The target was a plasmid fertility inhibition factor family protein from Serratia.

Target sequence: MDQAISDTSESYIVIADRDKLLSAWRNTPNSIVPELSRGDESAWRRDRKFHEAEACFAIGAGNPVPLATPQWRFILDSGLPVPALGFIDGITRTIWLLANGAERFPVHTYHHRDAQLLQRGIGHRSASPIAVKTLFFQYAGAVLPRHLRYKAELKEPPKGA

Starting minibinder sequence: MSKKKKKKRNKQLKEFLKTFKDQLDLLKDLLEVKAETEDEEEEDEEFERNIKQTEKYLKKNSPMLKAVGKNYPEYAEQVEELEKQYDKLFN

Co-folded model of the target and the binder:
């Protein structure tokens, strides 16, 4: 790992909990995608880009899908800070995972503080944020460990319906 | 007091107690994250502003919390618990 790659670009993995993520997303005021954030499987599958995510995941190990990048922020609601879940990238990947019954899945964020906030907001209680830099050193010769990418080769098959 | 006014009052009291609890939980989370990331010492104006705004709300509304517990026995136990949480955060 080169020190010339800025420490300010350090990345973290958080294992998102389905129910916590949905609760946070649905309760976010002024969502730019309320049809998705307050939607169900039917609404997610009807999204224009859903089929693009489905095609990418169907390829499997030959086309690993990048992690979603949610962001835990605070906005003022009647003068009080309230948590708000946003996405830098990865809404379509997230609704695909949700529509296919994922109960927990990895997501990506930057900076340590943001990872700690995200963990408290949507993270699975049995996991802690993982510094990608640390994993990168442990798995020399590999970009990311297999379990840190979304793959169609999960041991558990997608739930039916 | 009419049934309608008593019902409206109870709704307002429940909303106040919930808001107070939510702000206590938020401040606790923010302070714990701040402690966990102290070594990074990045200036984060939004993060610090959220802490200050939450502290301001709780301090401003602490007298009302006490008054609710004193004047409404049905909420006294809930108020006592919130006051314990408040005291832990403001020592």
């Amino acid at each position: 790992m080169d020190q010339a790659i800025s420490d300010t670009s350090e990345s973290y993995i958080v294992i998102a909990d389905r129910d916590k993520l949905l609760s946070a997303w649905r309760n976010t005021p002024n969502s730019i995608v309320p049809e998705l954030s307050r939607g169900d499987e039917s609404a997610w599958r009807r999204d224009r880009k859903f089929h693009e995510a489905e095609a990418c995941f169907a390829i499997g190990a030959g086309n690993p899908v990048p992690l979603a990048t949610p962001q835990w922020r605070f906005i003022l609601d009647s003068g009080l800070p309230v948590p708000a879940l946003g996405f830098i990238d990865g809404i379509t990947r997230t609704i695909w995972l949700l529509a296919n019954g994922a109960e927990r899945f990895p997501v990506h964020t930057y900076h340590h503080r943001d990872a700690q906030l995200l963990q408290r907001g949507i993270g699975h209680r049995s996991a802690s944020p993982i510094a990608v830099k640390t994993l990168f050193f442990q798995y020399a010769g590999a970009v990311l460990p297999r379990h840190l990418r979304y793959k169609a080769e999960l041991k558990e098959p997608p739930k039916g319906a | 007091m009419s049934k309608k006014k008593k019902k409206k009052r109870n709704k307002q009291l429940k909303e106040f107690l919930k808001t107070f609890k939510d702000q206590l939980d938020l401040l606790k989370d923010l302070l714990e994250v701040k402690a966990e990331t102290e070594d990074e010492e990045e200036e984060d104006e939004e993060f610090e502003r959220n802490i200050k705004q939450t502290e301001k709300y709780l301090k401003k509304n602490s007298p009302m919390l006490k008054a609710v517990g004193k004047n409404y026995p049905e909420y006294a136990e809930q108020v006592e618990e919130l006051e314990k949480q408040y005291d832990k955060l403001f020592n």

Every structure and binding outcome here was computed, and none was measured.

## Mutant 1: Q23N and E42K

When Q23N and E42K were introduced into the binder, predicted binding weakened, so the starting sequence remained the working design. Q23 had rested against the target's L80 and hydrogen-bonded to the backbone of its P81. Asparagine, one carbon shorter, only grazed P81, and binder residues N50 and Q53 also lost that proline. Position 42 hardly reached the target either way, making Q23N the likelier cause.

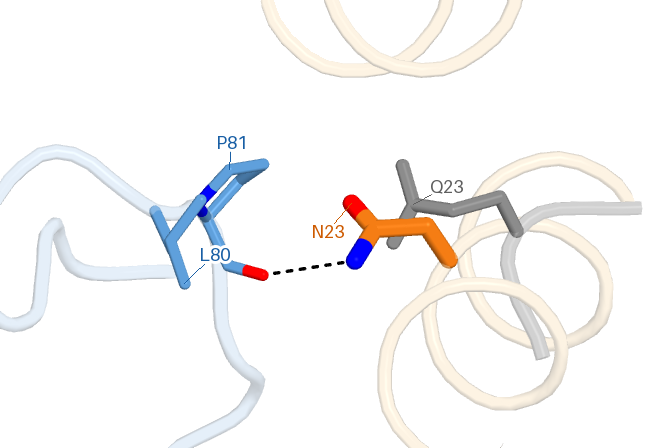
Q23N near target L80 and P81, with the old side chain gray, the new one orange and target residues blue. Each close-up shows one of several predicted models, with close polar atoms joined by dashes; some don't hold up in repeat predictions, and the text doesn't count them.

## Mutant 2: F47Y

Predicted affinity after F47Y stood above that of the working design, and the mutation was kept. Both rings, on the binder's second helix, lay against the target's R113 and L117, so the contacts did not explain the gain. Tyrosine's hydroxyl may have suited a surface that was partly charged and partly nonpolar.

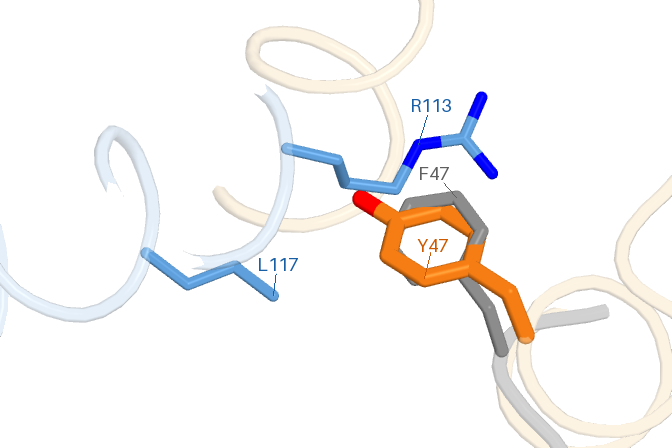
F47Y beside target R113 and L117.

## Mutant 3: E46I and Q53S

With E46I and Q53S, the binder was predicted to hold the target far less firmly, and no reliable complex emerged. On the second helix, E46 had brushed the target's F74, while Q53 had leaned on its P81. Removing a charge or shortening a packing side chain could each have done the harm.

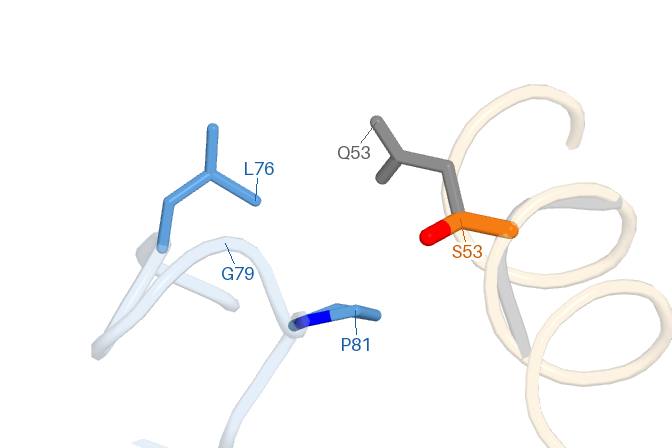
Q53S overlaid on the earlier pose, with target L76, G79 and P81.

## Mutant 4: V33A and E41R

Relative to the working design, V33A with E41R greatly weakened the modelled association and left the binder's placement uncertain. V33, on the first helix, had nestled among target residues R113, Q116, L117 and R120. E41, in the binder's loop, had hydrogen-bonded to the R113 backbone. Alanine may have left a gap, and the new arginine may have repelled R113.

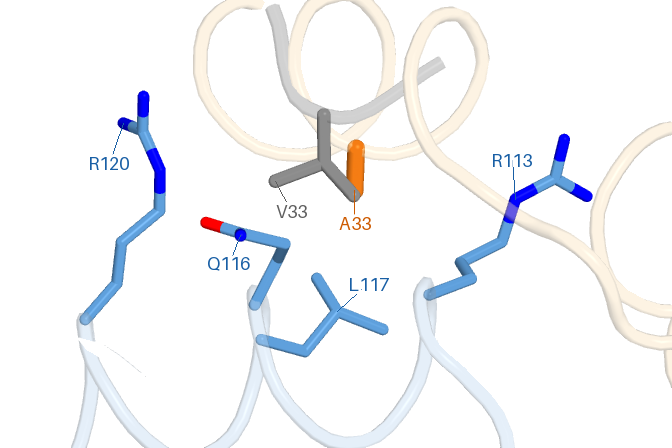
V33A overlaid on the earlier pose, with target R113, Q116, L117 and R120.

## Mutant 5: V33F

Introducing V33F alone made predicted binding much weaker, with no trustworthy bound arrangement. Phenylalanine is nonpolar like valine but much larger, so the space among the target's R113, Q116, L117 and R120 was probably too tight for a ring.

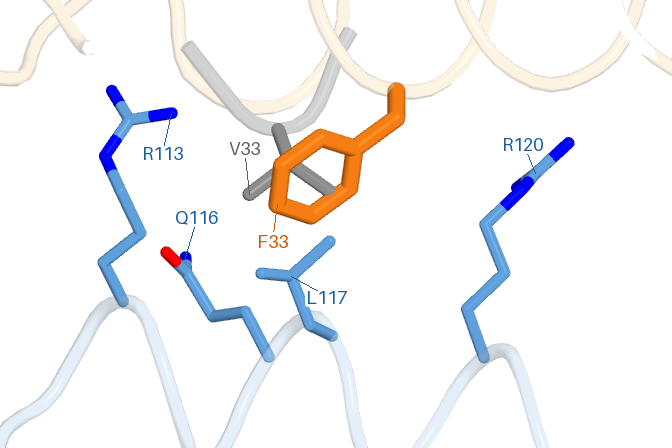
V33F among target R113, Q116, L117 and R120.

## Mutant 6: V33R

Computed affinity after V33R fell far below that of the working design, again without a dependable complex. Arginine would have put a long, positive side chain between the target's R113 and R120. Taken together, the mutants at this position suggested a preference for valine's compact, nonpolar shape.

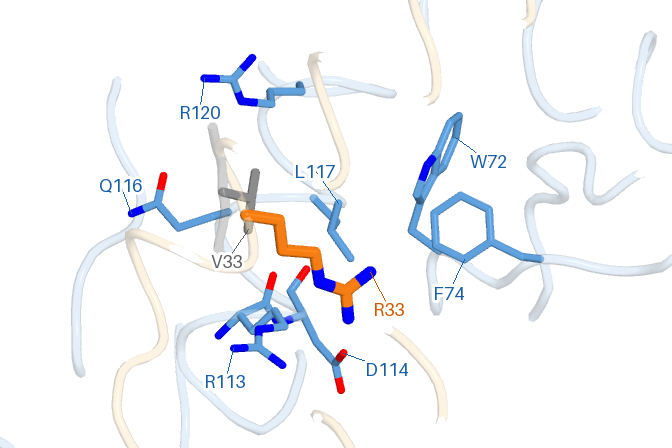
V33R overlaid on the earlier pose, with target residues including R113, Q116, L117 and R120.

## Mutant 7: T37L

With T37L, the modelled binder held the target about as firmly, and the working design kept threonine. Near the end of the first helix, T37 had touched the target's H112 and R113 and hydrogen-bonded to the latter. Leucine gave up that bond but added target Q116, while binder D44 settled against R113. The extra packing may have offset the lost bond.

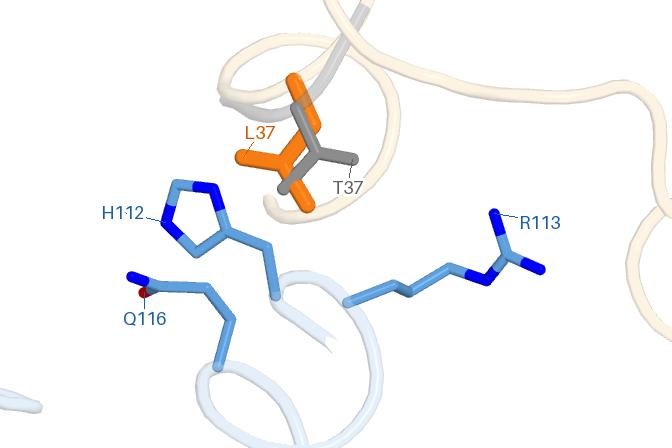
T37L beside target H112, R113 and Q116.

## Mutant 8: E41D and N50A

Compared with the working design, E41D with N50A strengthened the predicted association, and both were carried forward. On the second helix, N50 had touched the target's P81, whereas A50 met its F74, and binder E46 gained a salt bridge to target R73. The small alanine may have let the helix seat better against this strand. The gain came although D41 lost steady contact with the target and binder T37 lost its hydrogen bond to target R113. Neither mutation was tested alone.

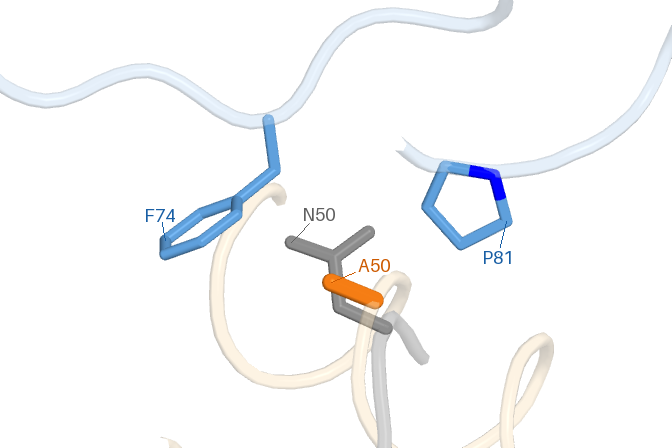
N50A beside target F74 and P81.

## Mutant 9: E46K and Y57I

Once E46K and Y57I were introduced, predicted binding dropped sharply, and the binder could not be placed with confidence. E46 had paired with the target's R73 and hydrogen-bonded to its F74 backbone, while Y57, farther along the second helix, had covered target L80. Lysine probably turned attraction into repulsion, though losing the aromatic ring may also have mattered.

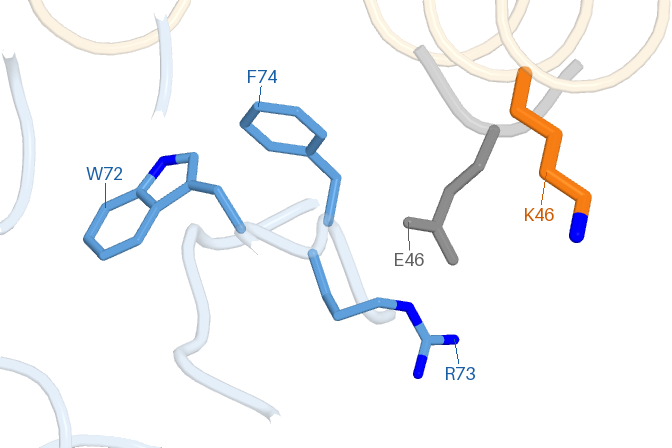
E46K overlaid on the earlier pose, with target W72, R73 and F74.

## Mutant 10: E36K and D41E

Expected affinity after E36K and D41E was about level with that of the working design, and neither was adopted. On the first helix, E36 had formed a salt bridge with target R120, where K36 now placed a like charge. Position 41 made no lasting contact in either form. Binder E32 gained packing against R120, perhaps compensating for the charge reversal.

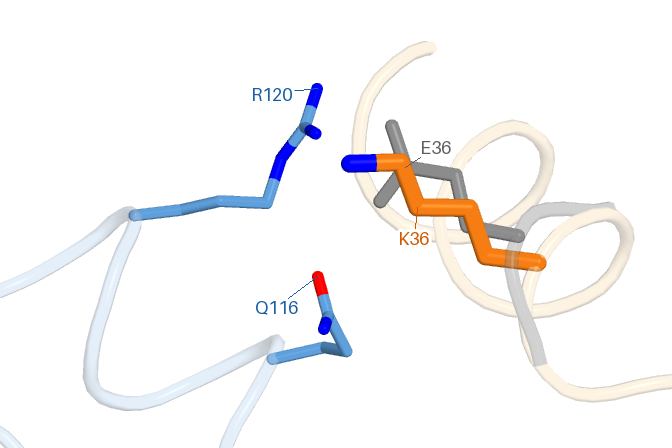
E36K near target Q116 and R120.

## Mutant 11: L26M and T37S

With L26M and T37S, the binder was predicted to grip the target less firmly. On the first helix, M26 kept leucine's contacts with target F74 and P81 and also reached V82 and P83. S37, lacking threonine's methyl group, retained target R113 but lost H112 and Q116, and binder E46 lost its hydrogen bond to the F74 backbone. Wider contact at one site thus did not ensure a better design overall.

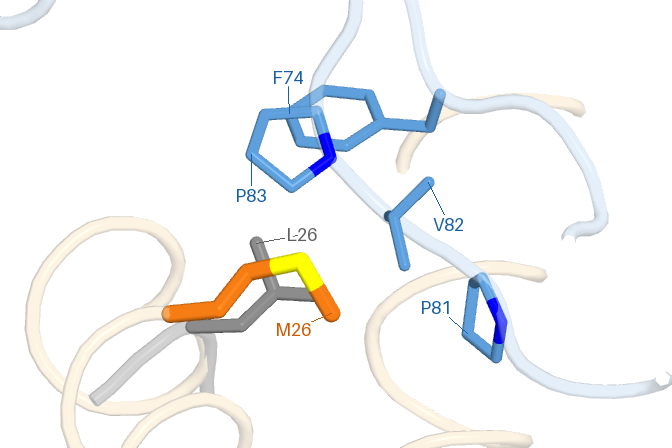
L26M beside target F74, P81, V82 and P83.

## Mutant 12: Q23R and A50Y

Relative to the working design, Q23R with A50Y severely weakened the computed association, giving no credible bound structure. Arginine may have disrupted Q23's fit against the target's L80 and P81 backbone. Tyrosine may equally have been too bulky where alanine had met target F74.

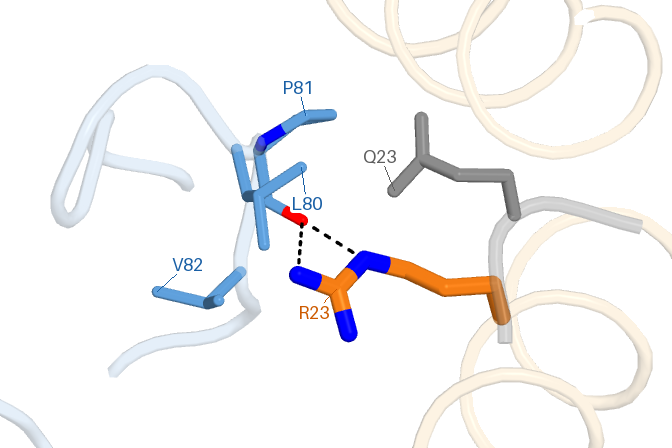
Q23R near target L80, P81 and V82.

## Mutant 13: L30T and A50G

When L30T and A50G went into the binder, predicted binding became far weaker, and its position on the target was unresolved. L30 and A50 had approached the target's F74 from the first and second helices, respectively. Both mutations removed nonpolar surface, probably depriving that ring of packing, and glycine also tends to destabilize helices.

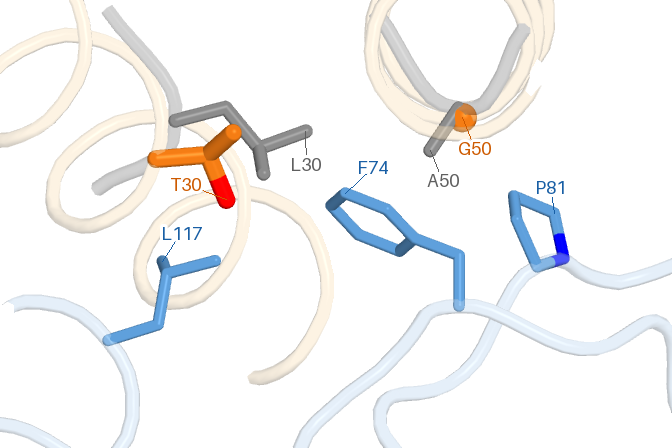
L30T and A50G with target F74, P81 and L117.

## Mutant 14: Y57F

Modelled affinity after Y57F roughly matched that of the working design, which retained tyrosine. Phenylalanine lay against the target's L80 just as tyrosine had, suggesting that the hydroxyl contributed little here.

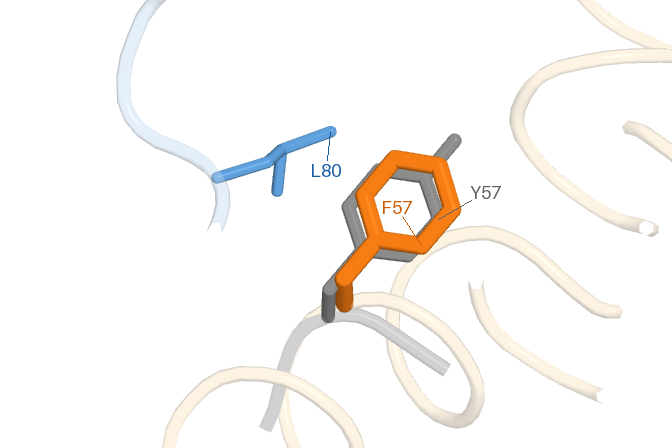
Y57F beside target L80.

## Mutant 15: Y57H

With Y57H, the binder held the target less firmly in the prediction. Histidine still touched target L80, so the loss was not explained by a missing partner. Its smaller, more polar ring was probably a poorer match for leucine than that of tyrosine or phenylalanine.

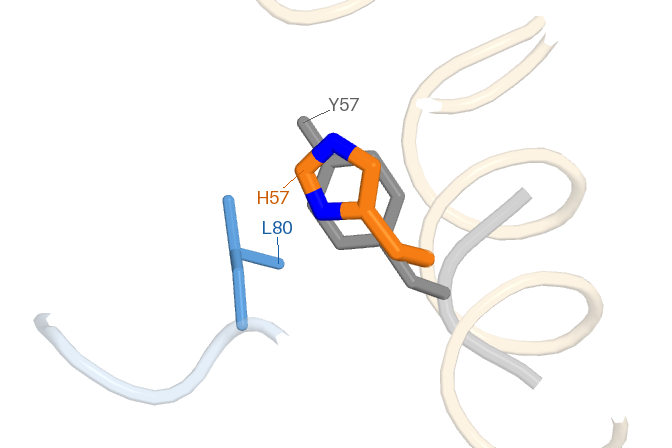
Y57H beside target L80.

## Mutant 16: Q23M and A50R

Against the working design, Q23M with A50R greatly weakened the predicted association. M23 touched the target's P81 but lost glutamine's backbone hydrogen bond and its contact with target L80. R50 hydrogen-bonded to the target's F74 backbone, apparently displacing binder E46, which lost that bond and its packing against R73 and F74. New contacts from binder D29 to target R120 and binder T37 to target R113 did not make up the difference.

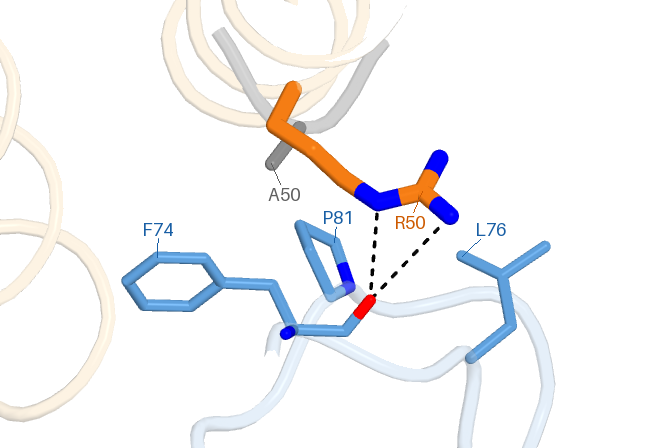
A50R near target F74, L76 and P81.

## Mutant 17: D44N and Q53I

Introducing D44N and Q53I improved predicted binding, and both joined the working design. In the binder's loop, D44 had sat near the target's similarly negative D114, whereas neutral N44 hydrogen-bonded to it. On the second helix, I53 kept glutamine's contact with target P81 and added the nonpolar L76 and L80. Binder T37 also regained hydrogen bonding to target R113, although binder E42 now brought a negative charge near D114. Charge relief and better packing were both plausible causes, and they were not separated.

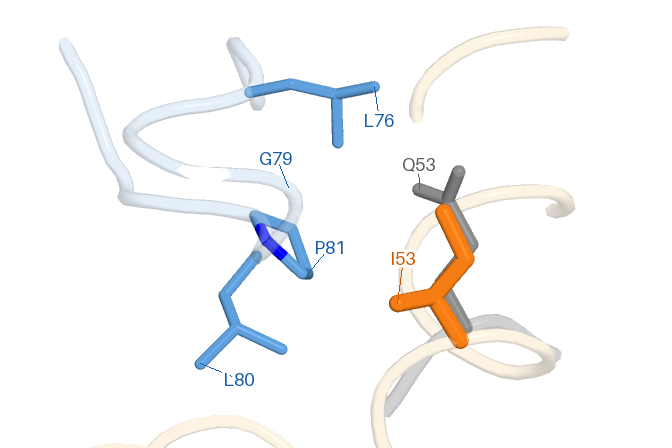
Q53I among target L76, G79, L80 and P81.

## What the target wants from a binder

The best design was mutant 17, carrying E41D, D44N, F47Y, N50A and Q53I. Its interface was modelled with confidence, and its predicted binding was far better than that of the start.

Final sequence: MSKKKKKKRNKQLKEFLKTFKDQLDLLKDLLEVKAETEDEDEENEEYERAIKITEKYLKKNSPMLKAVGKNYPEYAEQVEELEKQYDKLFN

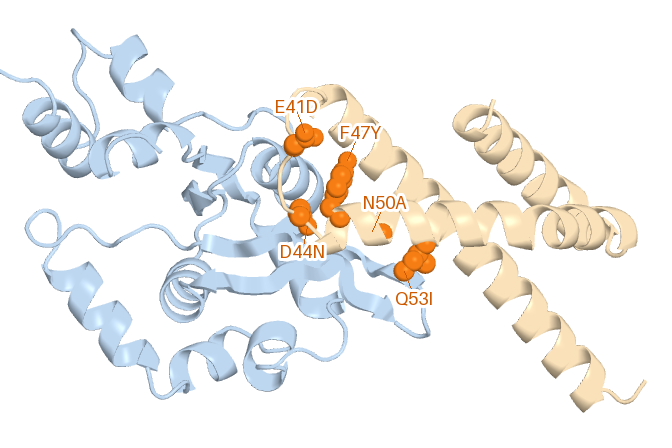
The final complex, with the target pale blue, the binder pale orange and side chains that differ from the start as orange spheres.

Against the target's strand residues F74, L76, L80 and P81, the predictions favored nonpolar packing from binder L26, L30, a small A50, I53, and tyrosine or phenylalanine at 57. Around that patch, they favored binder Q23 bonding to the P81 backbone and binder E46 pairing with target R73.

Along the target helix from H112 to R120, they favored a compact valine at binder position 33, tyrosine at 47, threonine or leucine at 37, and a neutral hydrogen-bonding residue at 44. Binder D29, E32 and E36 formed salt bridges with target R120, though the one from E36 appeared dispensable.

Single mutations argued against a bulky or positive residue at 33 and histidine at 57. Paired mutations, where blame was less certain, argued against replacing Q23, shrinking L30, V33 or T37, removing the acid at 46, or putting glycine or a large side chain at 50.